The target is the PAS fold-3 domain from Penicillium, and the binder is an 88-residue minibinder.

Target sequence: MLLTGVAFLNQNDESIMVNRRFRELMTCCSARSFDCWSKPIHPEDYDRVATAYLETSRSKHDLRIEFRTRSQISLWRVLMLAPLDDIDLHRLSLSGGGFSALLQTLPKRRRLSRCKPKPPEKRKGS

Starting binder sequence: MSSRRLRRLLINFIERLFRFYAEDKEAREIVKRLIEEIKKAENKSLEEILKSLMKEARKEAKKTSRPSVLSFIDAVLAIAEFFFRIIN

A model of the two together, with the target as the first chain:
Amino acid sequence: MLLTGVAFLNQNDESIMVNRRFRELMTCCSARSFDCWSKPIHPEDYDRVATAYLETSRSKHDLRIEFRTRSQISLWRVLMLAPLDDIDLHRLSLSGGGFSALLQTLPKRRRLSRCKPKPPEKRKGS
Amino acid sequence: MSSRRLRRLLINFIERLFRFYAEDKEAREIVKRLIEEIKKAENKSLEEILKSLMKEARKEAKKTSRPSVLSFIDAVLAIAEFFFRIIN
Repeated sequence: MLLTGVAFLNQNDESIMVNRRFRELMTCCSARSFDCWSKPIHPEDYDRVATAYLETSRSKHDLRIEFRTRSQISLWRVLMLAPLDDIDLHRLSLSGGGFSALLQTLPKRRRLSRCKPKPPEKRKGS
Repeated sequence: MSSRRLRRLLINFIERLFRFYAEDKEAREIVKRLIEEIKKAENKSLEEILKSLMKEARKEAKKTSRPSVLSFIDAVLAIAEFFFRIIN
């Protein structure tokens, strides 16, 4: 059973092709680009993801961004975007930009936090 | 869309996946083998390439229990199936 969501995304039309898993993870039928797939993003992570997405759409850089879901049990997910080239954008009838996208739920064994909240318990003047 | 352009999209997709898993030595080796197979298969149909990728990915999945490598392999399988549906 496949657990990875796969999509071609467009800034003007959120998703032009998705696999079943992507649709399940985003819980959207794809009316609009960011508004649809951003619904499951935890409120505390929303602005960070929205800002990164908009900057990536402008800069055409690869993006890897982790975020939590808003469900009762906040799961960590990773969205990975890689820009489509101009020829493929034209063939897919995309204007303004587009991406190949992967969406995964991160394994629980990985430490997802970037911060290390391990304050030293002792102070020693070595 | 031509078969050659879909092959390029597939390679780009897999190469970007490699960048996202680049810290994992096992994933790096798997990606290198997969990309070489795609490049060597210039005279094979994209369907044959995708079927071969899925077979190789399933084989690699049986060799490891590491969650990060299994996630990478699942992504490869998902990409291959996604492209398989595009060409049909």

Every structure and binding effect described here is a computer prediction; none has been measured in a laboratory.

The first mutant carries three mutations: Arg5Glu and Arg8Leu on the binder's helix 1, and Arg85Glu on helix 4. In the starting design, Arg8 forms a salt bridge with target Asp85, Arg5 only grazes target Arg91, and Arg85 touches nothing on the target. Computed binding goes up, and this mutant becomes the running best. Leu8 now lies against target Arg91, Glu5 still only grazes that residue, and Glu85 remains free of contacts. A likely reason is charge: the binder sheds positive residues facing a target surface that has arginines of its own.

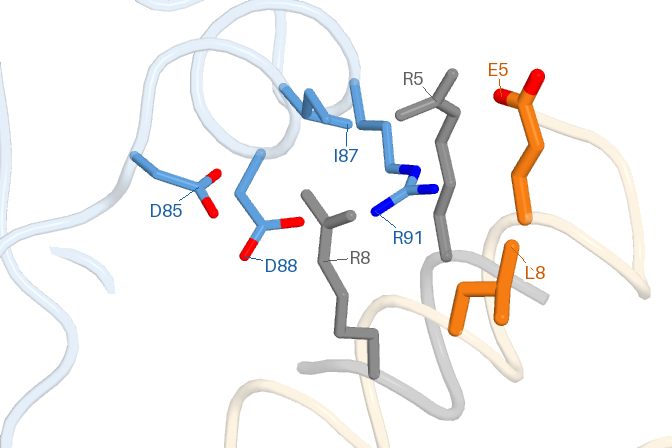
Close-up of Arg5Glu and Arg8Leu, with old side chains gray, new ones orange, and target residues Asp85, Ile87, Asp88 and Arg91 blue. The close-ups each come from a single predicted structure, whose polar contacts are dashed; the discussion ignores those that don't recur across predictions.

The next mutant combines Glu5Gln, Ala75Asp and Phe83Val. Before the change, Glu5 grazes target Arg91, while on helix 4 Ala75 sits against target Leu102 and Phe83 against target Phe8. The mutant ranks far worse, and the running best stays. The model finds no dependable placement for this binder, so no new contacts can be read. One plausible factor is Ala75Asp, which puts a charge beside nonpolar Leu102, but the three mutations are not separated.

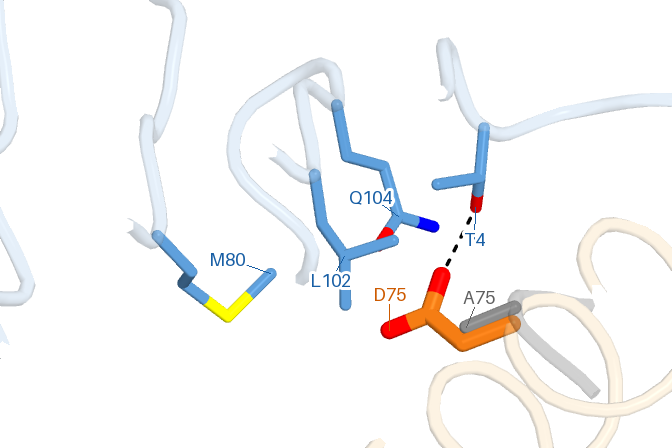
Close-up of Ala75Asp near target residues Thr4, Met80, Leu102 and Gln104.

Leu17Val and Phe82Tyr come together in the following mutant. Leu17, on helix 1, touches target Ser100 and Leu102. Phe82, on helix 4, covers target Val6, Phe8, Met17, Val18 and Asn19. Computed binding goes down, and the running best is kept. Val17 holds only Leu102, and Tyr82 only Phe8 and Met17. The hydroxyl of tyrosine probably suits this largely nonpolar patch less well than a plain ring does.

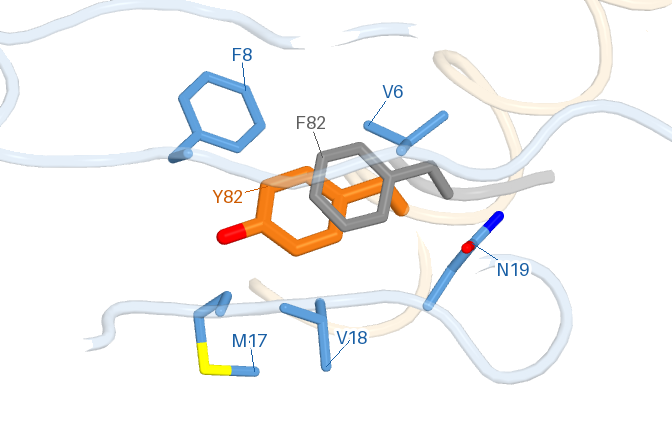
Close-up of Phe82Tyr against target residues Val6, Phe8, Met17, Val18 and Asn19.

Glu5Arg and Phe13Leu are tried next, both on helix 1. Glu5 grazes target Arg91, and Phe13 rests on target Val6, Phe8 and Ser100. This mutant ranks worse and is not carried forward. Arg5 makes slight contact with target His90 and Arg91, and Leu13 keeps only Phe8. Returning a positive charge to the neighborhood of Arg91 is a likely cost, though the smaller side chain at position 13 may contribute.

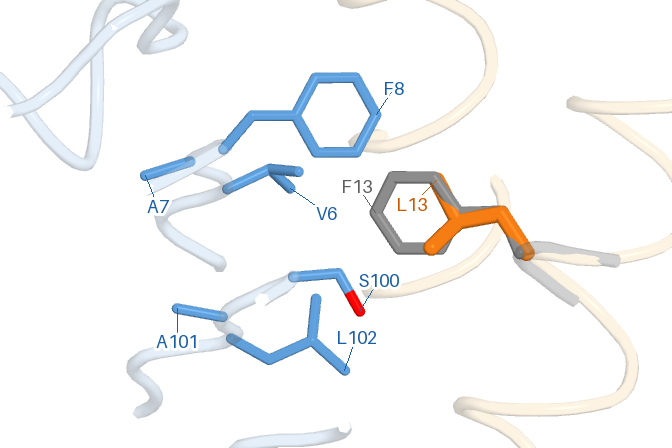
Close-up of Phe13Leu near target residues Val6, Ala7, Phe8, Ser100, Ala101 and Leu102.

Another mutant pairs Ala75Leu with Ala78Pro on helix 4, where Ala75 touches target Leu102 and Ala78 touches target Thr4. It ranks worse, leaving the running best unchanged. Leu75 reaches both Thr4 and Leu102, and Pro78 still meets Thr4, yet the backbone hydrogen bond from Ser71 to target Gln104 disappears, as does the one from the Asp74 side chain to the backbone of target Leu3. Proline fits poorly inside a helix, which may explain the disturbance.

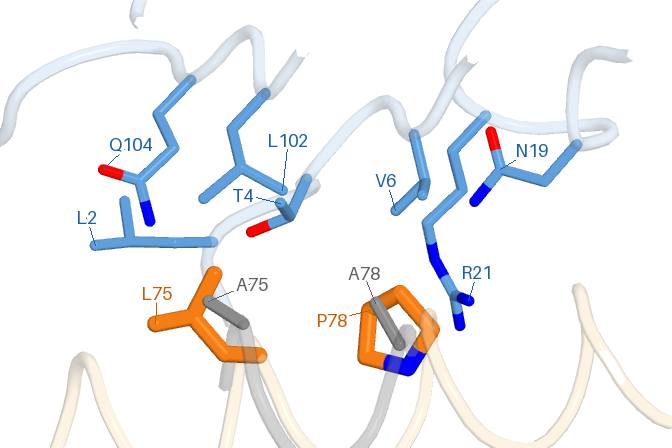
Close-up of Ala75Leu and Ala78Pro with target residues Leu2, Thr4, Val6, Asn19, Arg21, Leu102 and Gln104.

Proline appears twice in the mutant with Phe20Pro, Ala78Pro and Ile79Tyr. Phe20, on helix 1, spreads over target Asp62, Leu63, Arg64, Met80 and Leu81; Ala78 meets Thr4, and Ile79 meets Val6 and Leu102. Computed binding goes down by a large margin, and the running best stands. The binder has no reliable predicted position on the target. Two helix-breaking prolines are a likely cause, along with the loss of the broad ring at position 20.

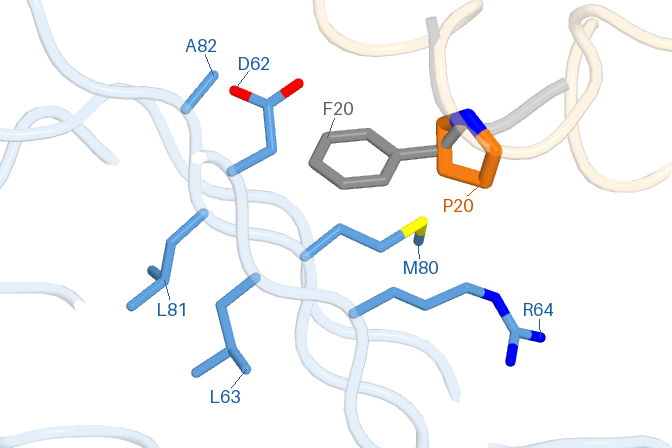
Phe20Pro, with the mutant laid onto the earlier design's pose, near target residues Asp62, Leu63, Arg64, Met80, Leu81 and Ala82.

The mutations Leu17Arg and Asp74Ser follow. Leu17 touches target Ser100 and Leu102. Asp74, on helix 4, lies against target Leu2 and hydrogen-bonds to Thr4 and to the backbone of Leu3 and Thr4. The mutant ranks far worse and is dropped. Arg17 gains hydrogen bonds to Ser100 and to the backbone of Met80 and Ser100, while Ser74 retains only the bond to the Thr4 side chain. The new bonds evidently do not compensate; the shorter, uncharged serine is probably a poor substitute for aspartate.

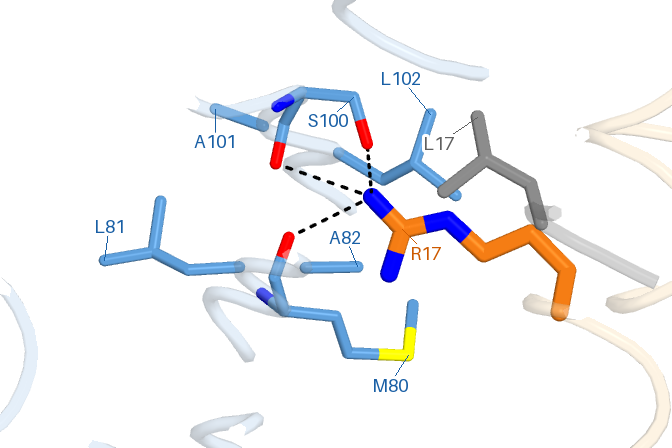
Close-up of Leu17Arg near target residues Met80, Leu81, Ala82, Ser100, Ala101 and Leu102.

Glu5Arg and Phe13Leu return, now with Glu60Tyr on helix 3. As before, Glu5 grazes Arg91 and Phe13 covers Val6, Phe8 and Ser100 of the target; Glu60 faces no target residue. Again the result ranks worse, and the running best holds. Arg5 lies against target Arg91, Leu13 keeps only Phe8, and Tyr60 makes no contact. Like charges meeting at Arg91 remain a reasonable explanation.

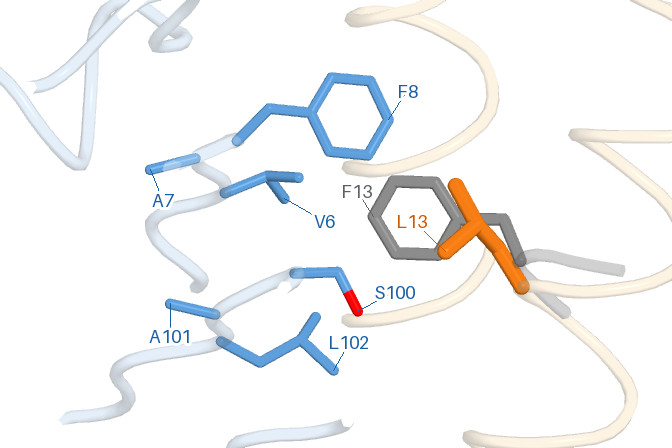
Close-up of Phe13Leu, made alongside Glu5Arg and Glu60Tyr, with target residues Val6, Ala7, Phe8, Ser100, Ala101 and Leu102.

Phe20His and Ala78Ser make a milder pair. Phe20 spans target Asp62, Leu63, Arg64, Met80 and Leu81, and Ala78 touches Thr4. Computed binding is about the same, so the running best is retained. His20 still covers Arg64 and Met80, and Ser78 still meets Thr4. Nearby, binder Arg16 trades its salt bridge with target Asp85 for one with Asp62. Histidine is smaller than phenylalanine but still aromatic, which may be why the loss of contact costs little.

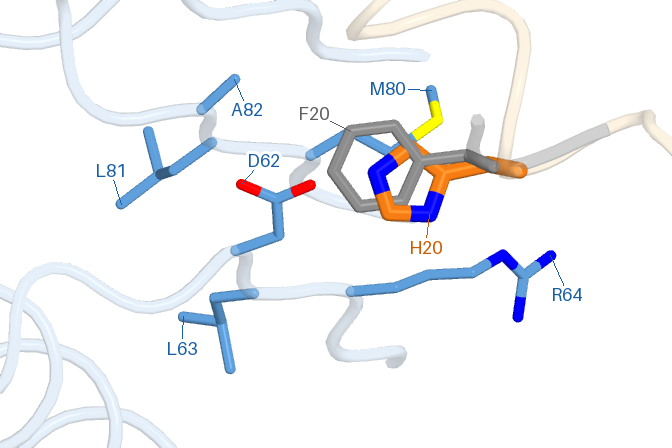
Close-up of Phe20His near target residues Asp62, Leu63, Arg64, Met80, Leu81 and Ala82.

Phe13Leu is then combined with Arg16Met. Phe13 contacts target Val6, Phe8 and Ser100; Arg16 lies along Ala82 and forms a salt bridge with Asp85. This mutant ranks level with the running best and does not replace it. Leu13 holds Phe8 alone, while Met16 touches Ala82 and Leu102. The added nonpolar contact may offset the lost salt bridge.

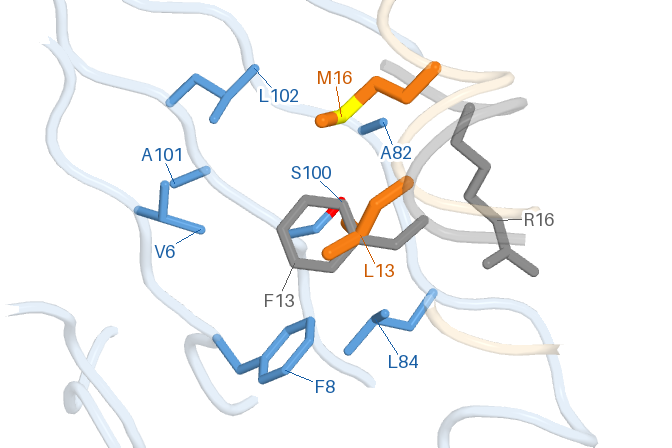
Close-up of Phe13Leu and Arg16Met with target residues Val6, Phe8, Ala82, Leu84, Ser100, Ala101 and Leu102.

On helix 4, Asp74Glu and Phe82Arg are changed together. Asp74 bonds to Thr4 and to the backbone of Leu3 and Thr4 while touching Leu2; Phe82 fills the patch formed by target Val6, Phe8, Met17, Val18 and Asn19. The outcome is far worse, and the running best survives. Glu74 loses its bond to the Thr4 backbone and its contact with Leu2. Arg82 hydrogen-bonds to the backbone of Met17 but no longer reaches Val6 or Phe8. A positive charge is probably ill suited to this greasy patch.

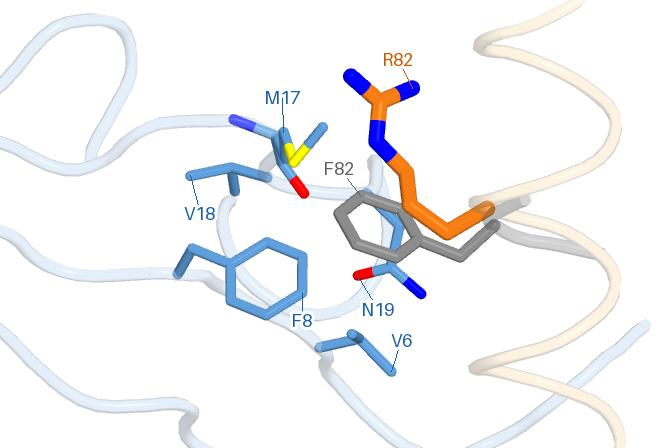
Close-up of Phe82Arg near target residues Val6, Phe8, Met17, Val18 and Asn19.

Phe13Tyr and Leu77Met keep both side chains large. Phe13 touches target Val6, Phe8 and Ser100, and Leu77, on helix 4, touches Leu2. The mutant ranks about the same, and the running best remains. Tyr13 preserves all three contacts and adds hydrogen bonds to the backbone of target Ala7 and Ala101; Met77 stays against Leu2. The contacts do not explain why the extra bonds bring no predicted gain.

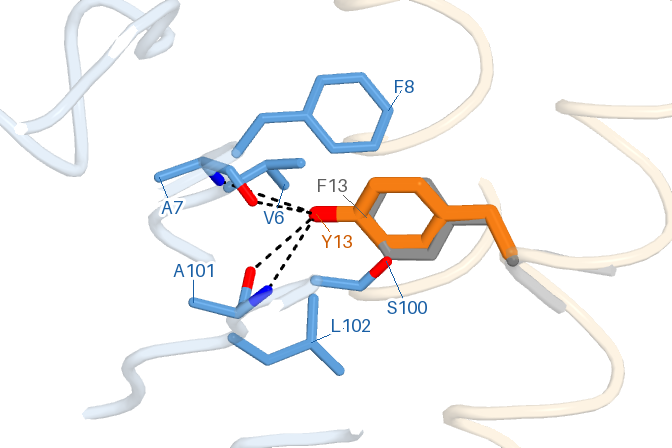
Close-up of Phe13Tyr with target residues Val6, Ala7, Phe8, Ser100, Ala101 and Leu102.

Leu8Tyr is joined by Phe82Asp. Leu8 rests on target Arg91, and Phe82 occupies the patch around Val6, Phe8, Met17, Val18 and Asn19. Computed binding falls sharply, with no change to the running best. The model cannot settle how this binder sits on the target. An acidic side chain in place of the nonpolar ring at position 82 is the likelier culprit.

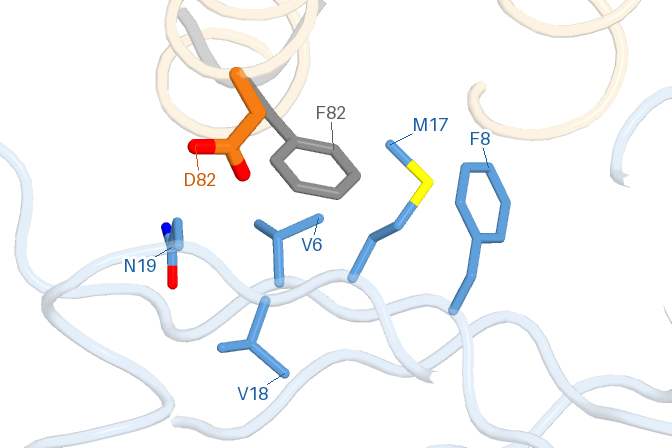
Phe82Asp, with the mutant laid onto the earlier design's pose, near target residues Val6, Phe8, Met17, Val18 and Asn19.

Phe20Leu and Ile86Gly both trim nonpolar bulk. Phe20 covers target Asp62, Leu63, Arg64, Met80 and Leu81; Ile86, near the end of helix 4, touches Met17. The mutant ranks far worse and is set aside. Leu20 reaches only Met80, and Gly86 touches nothing. Lost size at both positions probably matters, but their shares cannot be separated.

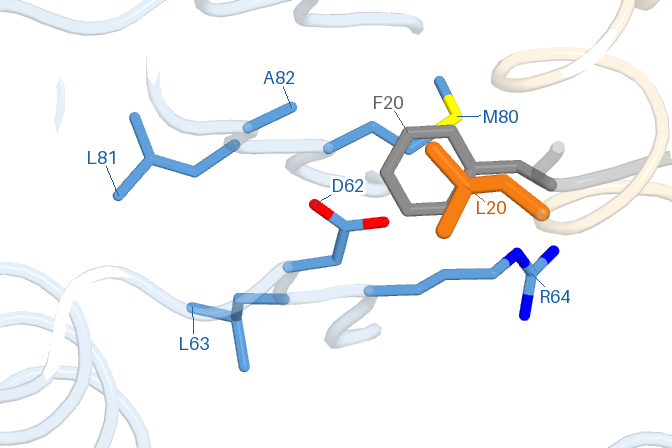
Close-up of Phe20Leu near target residues Asp62, Leu63, Arg64, Met80, Leu81 and Ala82.

The mutant with Leu17Ala and Ser71Arg alters both helices at the interface. Leu17 touches target Ser100 and Leu102, and the backbone of Ser71 hydrogen-bonds to Gln104. This one ranks better and becomes the new running best. Ala17 merely brushes Leu102, but Arg71 keeps the backbone bond and lays its side chain against Gln104 and Leu106. The longer side chain at position 71 likely supplies the useful new contact.

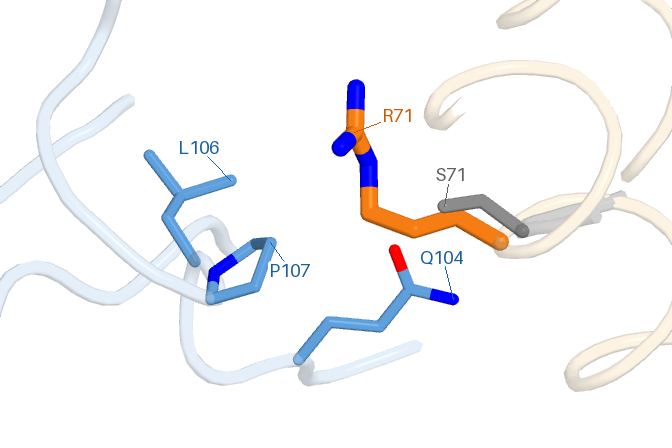
Close-up of Ser71Arg with target residues Gln104, Leu106 and Pro107.

Built on that design, the next mutant has Phe13Ser and Phe82Met. Phe13 covers target Val6, Phe8 and Ser100; Phe82 covers Val6, Ala7, Phe8, Met17, Val18 and Asn19. Computed binding goes up again, making this the running best. Ser13 scarcely meets Phe8, whereas Met82 keeps every earlier contact except Ala7. Binder Glu81 also gains a hydrogen bond to target Asn19. Methionine is nonpolar and long enough to serve the patch, though the contacts do not fully explain the gain.

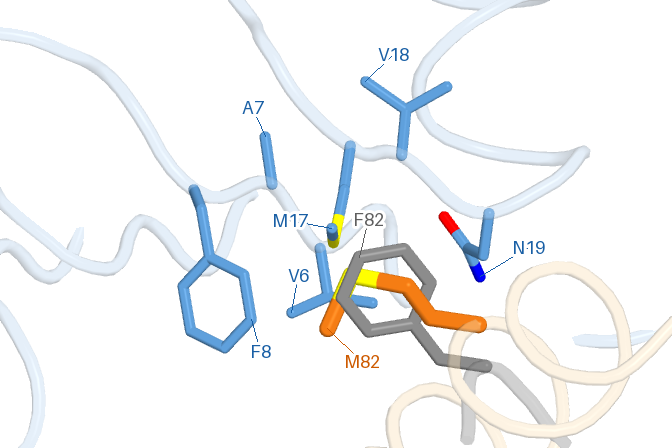
Close-up of Phe82Met with target residues Val6, Ala7, Phe8, Met17, Val18 and Asn19.

Leu9Gln, Glu81Lys and Met82Tyr are now made together. Leu9, on helix 1, touches target Phe8, Asp88 and Leu92; Glu81 touches Leu2 and Asn19 and hydrogen-bonds to Asn19; Met82 covers Val6, Phe8, Met17, Val18 and Asn19. The mutant ranks worse, and the running best is unchanged. Gln9 shifts to Ile87 and Arg91, Lys81 keeps only Leu2, and Tyr82 keeps Phe8 and Met17. Both Gln9 and Tyr82 hydrogen-bond to Arg91, but these polar gains probably do not repay the lost nonpolar contact.

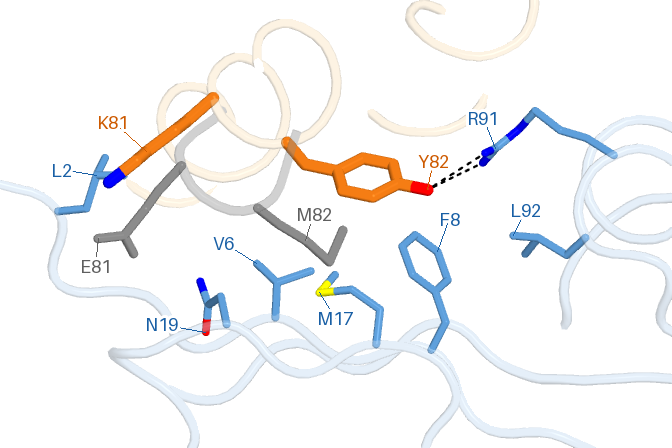
Close-up of Glu81Lys and Met82Tyr near target residues Leu2, Val6, Phe8, Met17, Asn19, Arg91 and Leu92.

The overall best is therefore the mutant that added Phe13Ser and Phe82Met. It ranks far better than the starting design by prediction, and differs from it by Arg5Glu, Arg8Leu, Phe13Ser, Leu17Ala, Ser71Arg, Phe82Met and Arg85Glu.

Final binder sequence: MSSRELRLLLINSIERAFRFYAEDKEAREIVKRLIEEIKKAENKSLEEILKSLMKEARKEAKKTSRPSVLRFIDAVLAIAEMFFEIIN

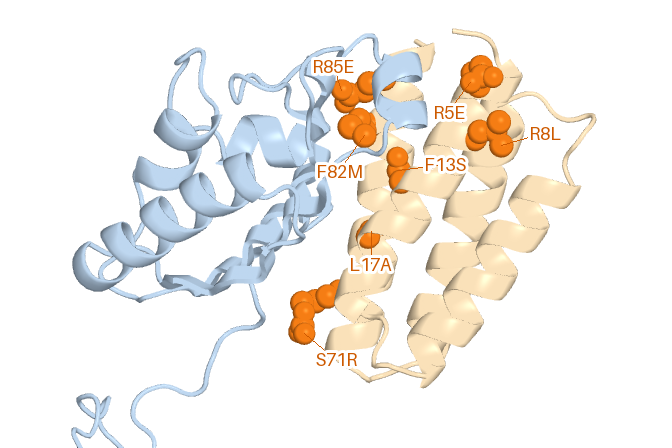
The whole final complex, target pale blue and binder pale orange, with side chains that differ from the start shown as orange spheres.

For this target, the predictions favor a binder whose helices 1 and 4 share the interface. Position 82 wants an uncharged, nonpolar side chain over target Val6, Phe8, Met17 and Val18: phenylalanine serves and methionine appears in the best design, while every mutant with tyrosine, arginine or aspartate there ranks lower. Position 20 favors an aromatic ring over Arg64 and Met80; histidine is tolerated, whereas the mutants with leucine or proline fall far behind, always with other mutations present. Aspartate at position 74 is worth keeping for its hydrogen bonds to Leu3 and Thr4, since both mutants that replace it rank far worse, again in company.

Near target Arg91, the predictions favor glutamate at position 5 and leucine at position 8. In the final model, Glu5 pairs with Arg91 and Glu85 with target Arg23. Arginine at position 71 can extend along Gln104 and Leu106, although it also lies near target Arg64, a possible charge penalty. Positions 13 and 17 do not demand bulk: serine and alanine sit there in the best design. What to avoid is charge on the nonpolar patch at position 82 and, more tentatively, proline within the contacting helices or added positive charge facing Arg91.